# Nanobody variants against a peptidase M15A domain protein

A lysine stood out from a helix on our target, a peptidase M15A C-terminal domain-containing protein, offering a binder both a long hydrocarbon stem and a positively charged tip.

Target sequence: MIKTKNFNPETDIKLCCTCGETGCDKRSVKQMALNMLQRVRDEYGLPMTVTSGGRCPLHKSEKHRSVPADHQKCLGVDIRITGIAMGTKLAAIAGKCGFNAIAINLELGFIHLGYRPEVNKIVTWQY

Starting nanobody: QVQLVESGGGLVQPGGSLRLSCAASGFPSDLYLDTWVRQAPGKGPEWIAVITYDDIIIRTDSTKGRFTISRDNAKNTLYLQMTSLKPEDTALYYCAKIPLWSPDDEFDYRGPGTQVTVSS

Co-folded model of the target and the binder:
């Protein structure tokens, strides 16, 4: 059973694909990325709201891709942020905890935390 | 002894550019986030841009990508490259160190700031 102290795909459906498409496999964040997210939660010390996790290839944000990205690989998770201060602290903590694909959308209010095992440095962008 | 000193401000016409610098000394390396903050007359402080010790950059949407934060670790210097300046960018700009370990910014080091005035 994939879960951690604070994150359980069986009770927090946003860790899984929620696209609703016929043929969706409802793939969820892998145990390794969930463990990293738990370490971020432990260091951050406050509740973190998952807004997106695994995404199947039919997901509207994924179907244009010829190569799976972090969410499709189940190595990416989006967390609600209230602004630049929260996003910044989560980004710094996530980098310490092993996430290496980190991006922020201040307008929509989320931070993307991804893990790419083939990359030896932090890749970052802002939407 | 910790110190932050900004420079590079001044009077500039709309559409102009400025590069602000912040010289830092006496700080432990990876315990703080590097930020640029501005405060316009009669307004509260606004976080413009942040760079983490891992070079993750976050910028406010209010500047619409016109401002770029960067850092030279060898010189302990933080930069803000400002372009396409507008009158609403008129403010005191200062750098600050934000502790990573506290969700509330209870321990804040800031410099005296450098004034940027954008006027036609």
């Amino acid at each position: 059973m994939i879960k951690t102290k604070n994150f359980n795909p069986e009770t927090d459906i946003k860790l899984c694909c929620t696209c609703g498409e016929t043929g969706c496999d409802k793939r969820s964040v892998k145990q390794m990325a969930l463990n990293m997210l738990q370490r971020v939660r432990d260091e951050y010390g406050l509740p973190m709201t998952v807004t997106s996790g695994g995404r199947c290839p039919l997901h509207k944000s994924e179907k244009h891709r010829s190569v799976p990205a972090d969410h499709q690989k189940c190595l990416g998770v989006d967390i609600r942020i209230t602004g630049i201060a929260m996003g910044t602290k989560l980004a710094a903590i996530a980098g310490k905890c092993g996430f290496n694909a980190i991006a922020i959308n201040l307008e929509l209010g989320f931070i993307h935390l991804g893990y790419r095992p083939e990359v030896n440095k932090i890749v970052t962008w802002q939407y | 002894q910790v110190q932050l000193v900004e420079s590079g401000g001044g009077l500039v016409q709309p559409g102009g550019s400025l590069r602000l610098s912040c010289a830092a000394s006496g700080f432990p390396s990876d315990l703080y986030l590097d930020t640029w903050v501005r405060q316009a007359p009669g307004k509260g402080p606004e976080w413009i841009a942040v760079i983490t010790y891992d070079d993750i950059i976050i910028r406010t949407d209010s500047t619409k990508g016109r401002f770029t934060i960067s850092r030279d670790n060898a010189k302990n210097t933080l930069y803000l490259q400002m372009t396409s300046l507008k009158p609403e960018d008129t403010a005191l700009y200062y750098c600050a160190k934000i502790p990573l370990w506290s969700p509330d910014d209870e321990f804040d080091y800031r410099g005296p700031g450098t004034q940027v005035t954008v006027s036609s």

Every structure here was modelled, and every effect on binding was predicted from those models rather than measured. Numbering runs sequentially along each chain, without an antibody scheme.

That lysine was the target's Lys89, and at the start it formed a salt bridge with Asp105 in the binder's CDR3 loop. The binder's CDR2 lay across the same helix, on target Ile84, Thr88, Ala91 and Ala92, and reached the neighbouring strands. This nanobody was our first working design.

1. We began in the binder's CDR3 with Ser102→Arg, Pro103→Gln and Asp105→Ile. Ser102 had made a backbone hydrogen bond to target Lys89, Pro103 had rested on target Leu46, and Asp105 had supplied the salt bridge. All told, the variant was predicted to bind far more weakly. It could not be placed reliably on the target. Removing an acid and adding a base near a lysine probably hurt, though no mutation was tested alone.

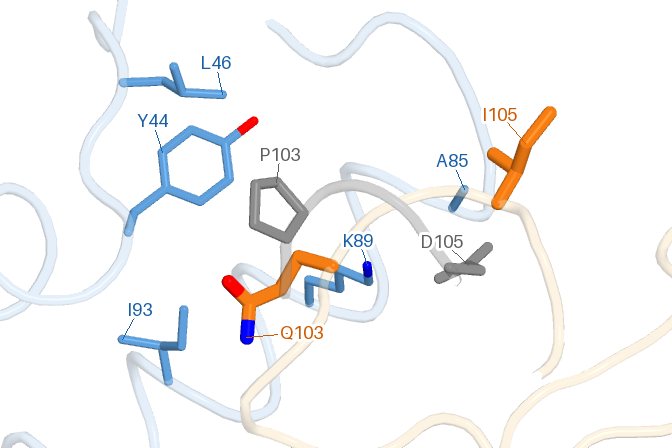
Pro103→Gln and Asp105→Ile are laid onto the earlier pose near target Leu46, Ala85 and Lys89, with old side chains gray, new ones orange and target residues blue. In every panel, a dashed line is a polar contact in that particular model; some don't hold up in repeat predictions, and the text doesn't count them.

2. Ile58→Ser changed a CDR2 residue that had nestled against target Ile84, Thr88 and Ile104. The prediction was a regression from the working design. No dependable binding arrangement emerged, but a small polar serine would plausibly leave this largely nonpolar patch uncovered.

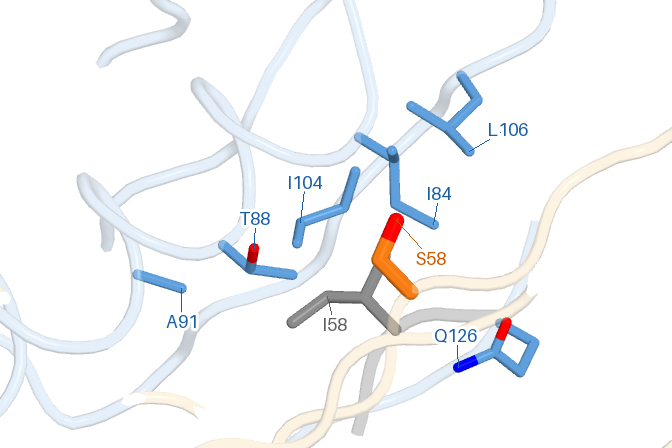
Ile58→Ser is shown among target Ile84, Thr88 and Ile104.

3. Next came Asp54→Tyr and Ile57→Leu in CDR2, with Asp104→Tyr in CDR3. Asp54 had leaned on target Ile122, while the other two had only grazed target Gln126 and Lys89, respectively. With these introduced, predicted affinity fell sharply. The modelled complex was too uncertain to read. Added bulk may have been responsible, but the effects could not be separated.

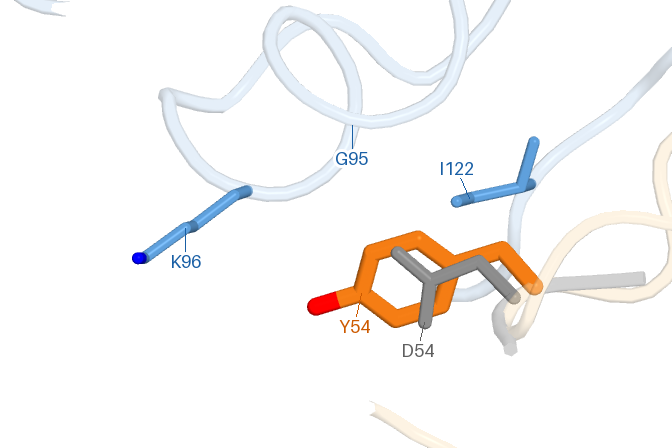
Asp54→Tyr is shown near target Gly95, Lys96 and Ile122.

4. Asp54→Asn swapped the binder's acid beside target Ile122 for an amide of similar size. Following this mutation, the binder was expected to bind more tightly, and it became the working design. Asn54 kept that contact and hydrogen-bonded to the backbone of target Ala92. Nearby, binder Ile56 traded target Ile102 for Thr124, and binder Tyr53 eased off target Lys96. The likely explanation was that an amide can donate a hydrogen bond to a backbone carbonyl, which a carboxylate cannot.

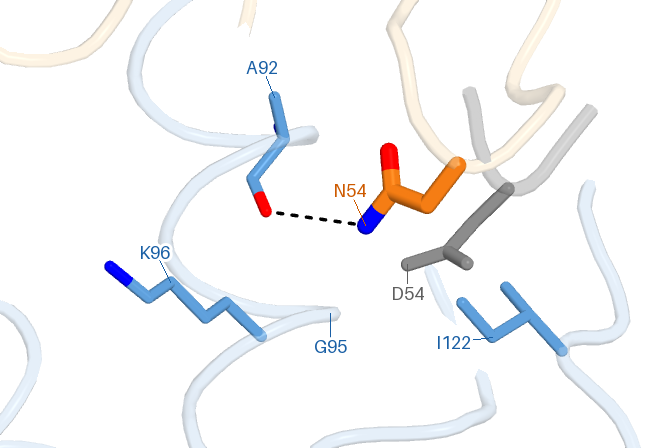
Asp54→Asn is shown with target Ala92, Gly95, Lys96 and Ile122.

5. Asp104→Thr altered a CDR3 residue that had no consistent contact with the target. All told, this variant bound more weakly in the prediction. Thr104 did gain a backbone hydrogen bond to target Lys89, so the contacts did not explain the loss.

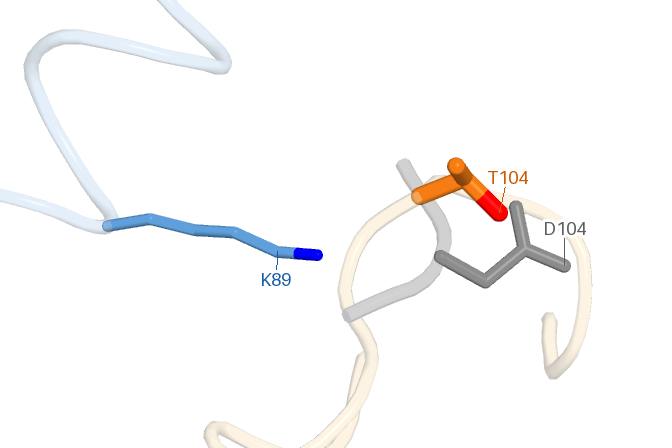
Asp104→Thr is shown beside target Lys89.

6. Tyr53→Phe removed the hydroxyl from a CDR2 ring that had only brushed target Ala92 and Lys96. The computed result was an improvement on the working design, and the mutation was carried forward. Phe53 settled against both residues, while binder Trp101 gained contact with target Glu43 and binder Leu100 left target Ala92. Without its hydroxyl, the ring presumably sat more comfortably against the alanine's methyl group and the lysine's stem.

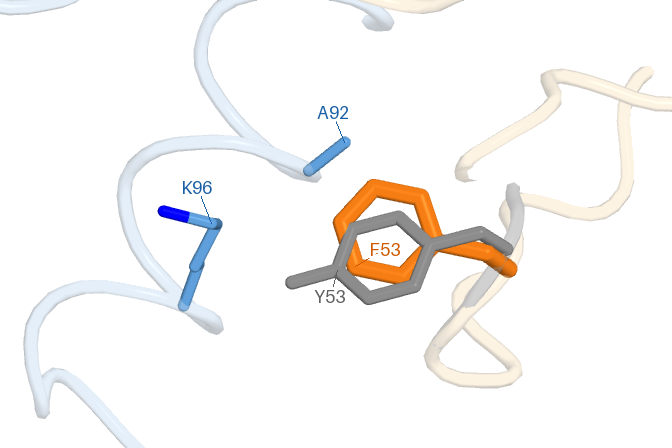
Tyr53→Phe is shown with target Ala92 and Lys96.

7. Thr52→Met lengthened a CDR2 side chain that had sat against target Ala92. With methionine introduced, predicted affinity dropped steeply. No trustworthy pose was found, perhaps because there was too little room for a long side chain so close to the helix.

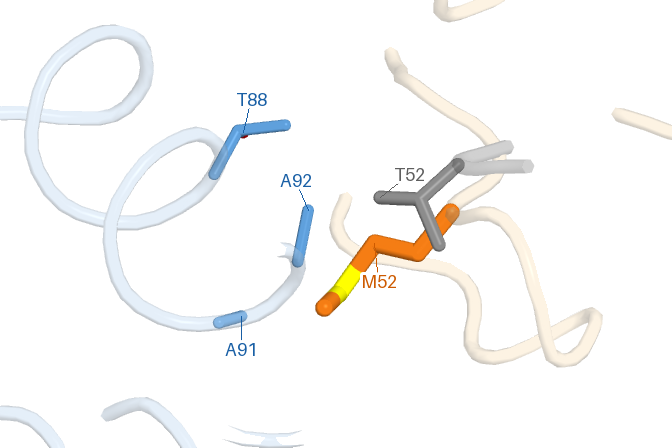
Thr52→Met is laid onto the earlier pose beside target Thr88, Ala91 and Ala92.

8. Asp104→Thr came up again, now in the design carrying Phe53, where the binder's aspartate lightly touched target Lys89. Following the mutation, the binder was expected to bind far less tightly. The backbone hydrogen bond to Lys89 reappeared, but binder Leu31 lost its contact with target Lys96, as did binder Trp101 with target Glu43. The branched threonine may have bent the loop at its neighbours' expense.

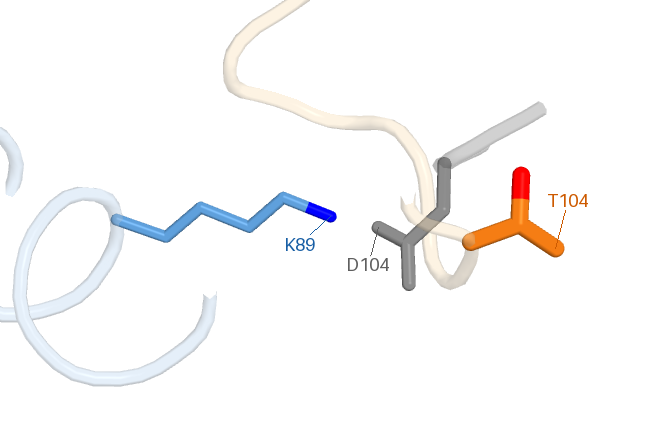
Asp104→Thr is shown with target Lys89.

9. Thr52→Tyr put an aromatic ring where the binder's threonine had met target Ala92. All told, the variant was predicted to bind much more weakly. As with methionine, its position on the target was unresolved, which again suggested a space suited to a small residue.

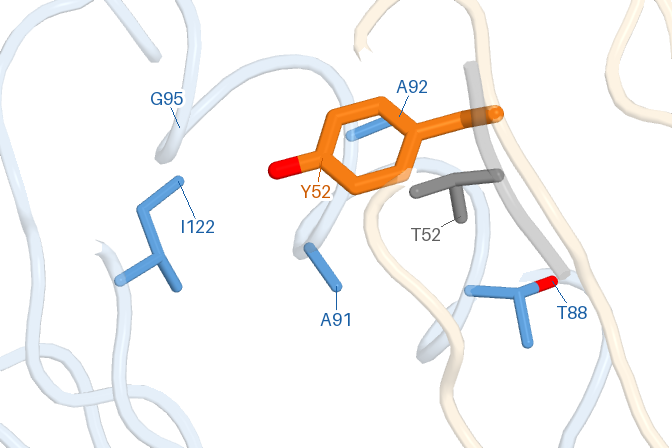
Thr52→Tyr is shown near target Thr88, Ala92 and Ile122.

10. Phe53→Trp enlarged the binder ring that lay on target Ala92 and Lys96. This registered as a large predicted regression from the working design. Trp53 kept Lys96 but lost Ala92. Binder Leu31 also came away from Lys96, although binder Leu33 picked up target Lys89. The indole was probably too broad to sit where the phenyl ring had.

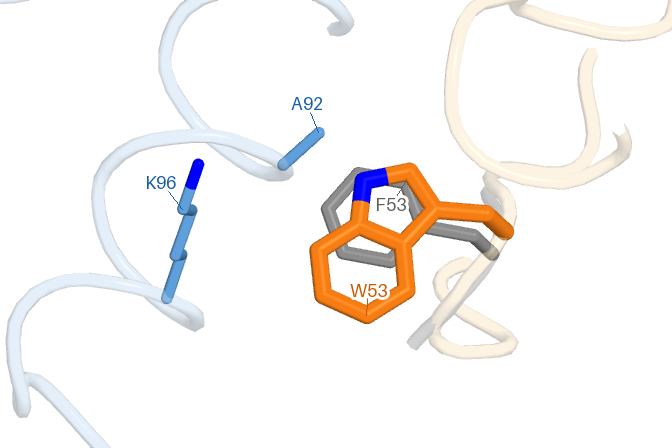
Phe53→Trp is shown beside target Ala92 and Lys96.

11. Arg59→Pro replaced a CDR2 residue whose backbone had hydrogen-bonded to target Gln126. With proline introduced, computed affinity fell a long way. The model offered no credible complex to inspect. Proline lacks an amide hydrogen and restricts the backbone, and either property could have disrupted the pairing with the target's strand.

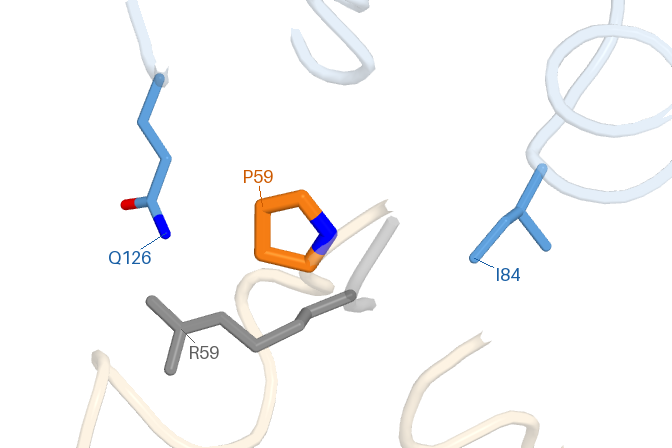
Arg59→Pro is shown near target Ile84 and Gln126.

12. This variant combined Pro28→Arg, Phe53→Tyr and Trp101→Arg. Pro28, in CDR1, had made no lasting contact, Phe53 had covered target Ala92 and Lys96, and Trp101 had lain against target Glu43 and Lys96. Following these mutations, the binder was expected to hold the target far less tightly. Arg28 remained unengaged, Arg101 formed a salt bridge with Glu43, and Tyr53 kept only Lys96. CDR3 gained contacts with target Ala85 and Lys89, but binder Asn54 lost its hydrogen bond, and binder Leu31 and Ile56 lost target Lys96 and Thr124, respectively. The new charge pair apparently could not offset those losses, though no single mutation could be blamed.

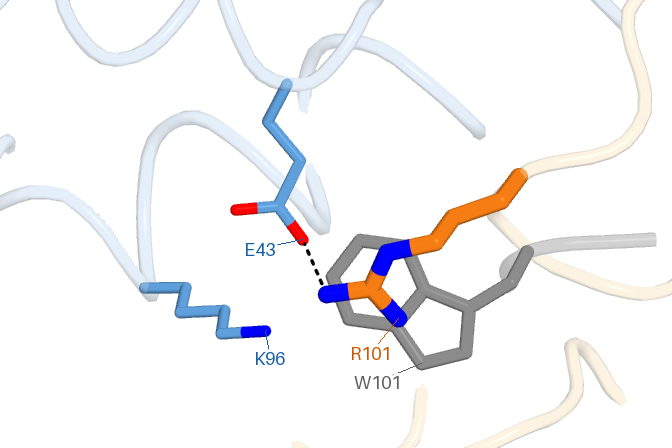
Trp101→Arg is shown with target Glu43 and Lys96.

13. Leu100→Met changed a CDR3 residue that had rested on target Ile93. All told, the variant was modelled as binding more weakly. Met100 spread over target Lys89, Ala92 and Ile93, and binder Asp104 and Asp105 gained contacts too. However, binder Leu31 parted from target Lys96, and binder Trp101 from target Glu43, which may have outweighed the gains.

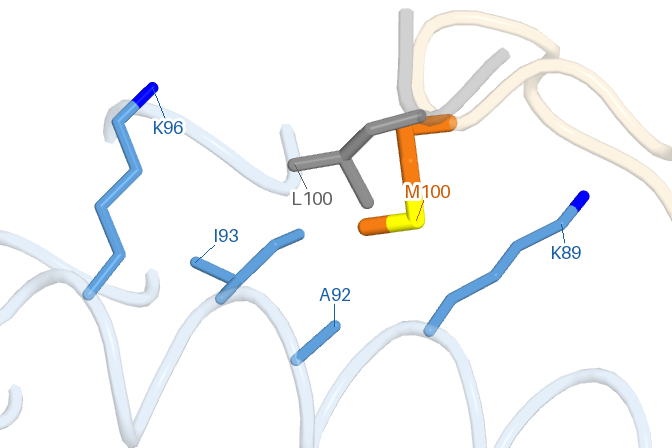
Leu100→Met is shown among target Lys89, Ala92, Ile93 and Lys96.

14. Ser102→Gly removed a CDR3 side chain at a position that, in the working design, only skimmed target Lys89. The predicted result was a step back. Binder Gly102, Pro99 and Pro103 all made backbone hydrogen bonds to Lys89, yet the binder again lost Leu31's contact with target Lys96 and Trp101's with target Glu43. A more flexible loop may have closed around Lys89 while pulling away elsewhere.

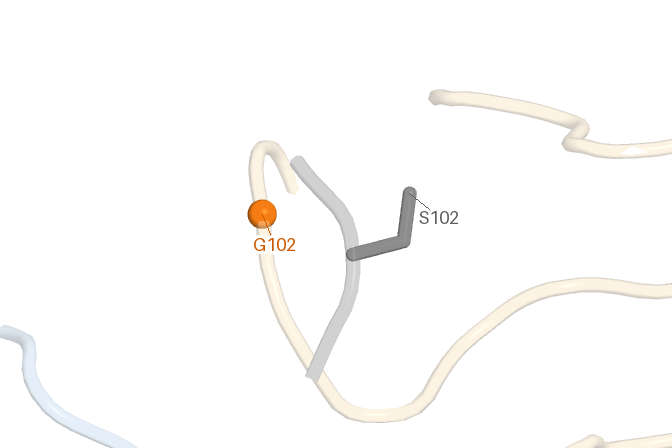
Ser102→Gly is shown with the old binder laid onto the new pose.

15. Pro99→Ser, Trp101→Tyr and Asp104→Phe arrived together in CDR3. Pro99 had had no regular partner, Trp101 had pressed on target Glu43 and Lys96, and Asp104 had just reached target Lys89. With these introduced, predicted affinity rose, and all three entered the working design. Tyr101 hydrogen-bonded to Glu43, while Ser99 and Phe104 engaged the target no more than their predecessors. A phenolic hydroxyl suits a carboxylate, making that bond a plausible contributor, but no variant isolated it.

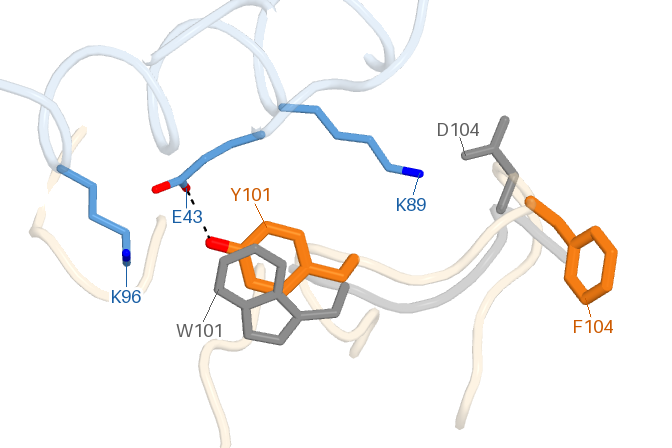
Trp101→Tyr and Asp104→Phe are shown with target Glu43, Lys89 and Lys96.

16. Leu100→His placed a polar ring where the binder's leucine had met target Ile93. Following this mutation, the binder was expected to bind much less tightly. Its placement became uncertain. Histidine was probably a poor match for an isoleucine side chain, which offers no hydrogen-bonding partner.

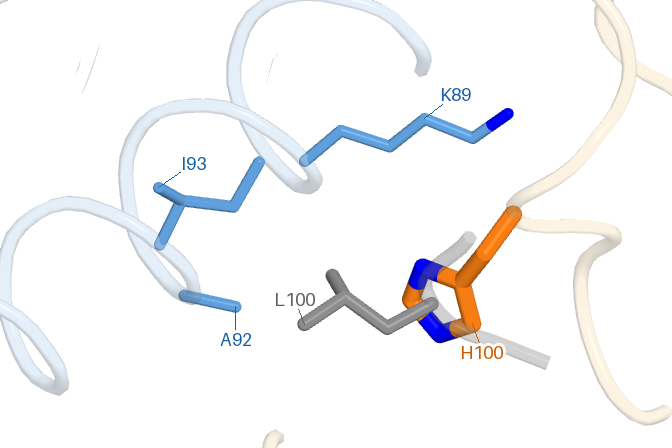
Leu100→His is laid onto the earlier pose near target Lys89, Ala92 and Ile93.

The best design overall was variant 15, carrying Tyr53→Phe, Asp54→Asn, Pro99→Ser, Trp101→Tyr and Asp104→Phe. Its interface was modelled with confidence, and it was predicted to bind far better than the start.

Final sequence: QVQLVESGGGLVQPGGSLRLSCAASGFPSDLYLDTWVRQAPGKGPEWIAVITFNDIIIRTDSTKGRFTISRDNAKNTLYLQMTSLKPEDTALYYCAKISLYSPFDEFDYRGPGTQVTVSS

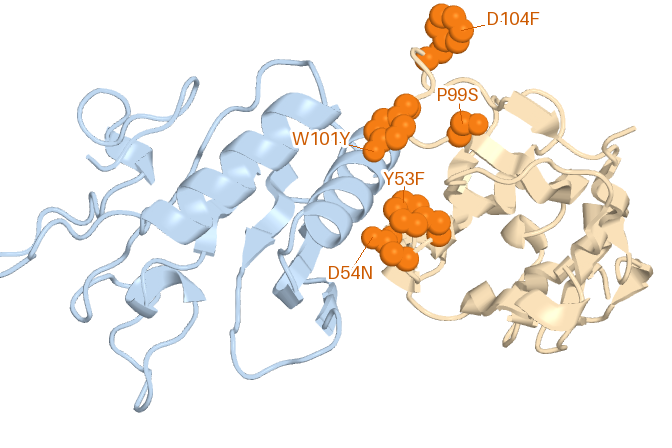
The whole final complex is shown with the target pale blue, the binder pale orange and the side chains that differ from the start as orange spheres.

So what did this target want from a binder? The predictions favored a CDR2 fitted closely to the helix: a small threonine at 52 against target Ala92, phenylalanine at 53 on target Lys96, and asparagine at 54 bonding to the helix backbone. Isoleucines at 56 and 58 covered largely nonpolar surface, helped by the binder's Leu33, Trp47 and Val50, while the backbone at 59 paired with target Gln126.

In CDR3, the favored design held leucine at 100 against target Ile93 and tyrosine at 101 bonded to target Glu43, with Ser102 and Asp105 engaging target Lys89. The evidence for positions 101 and 105 came only from combined mutations.

The predictions argued against bulk at binder position 52, tryptophan at 53, serine at 58, proline at 59, methionine or histidine at 100, glycine at 102 and threonine at 104. They also disfavored gaining contacts around target Lys89 while giving up those at Lys96 and Glu43, which suggested that holding the whole site mattered more than surrounding its most conspicuous residue.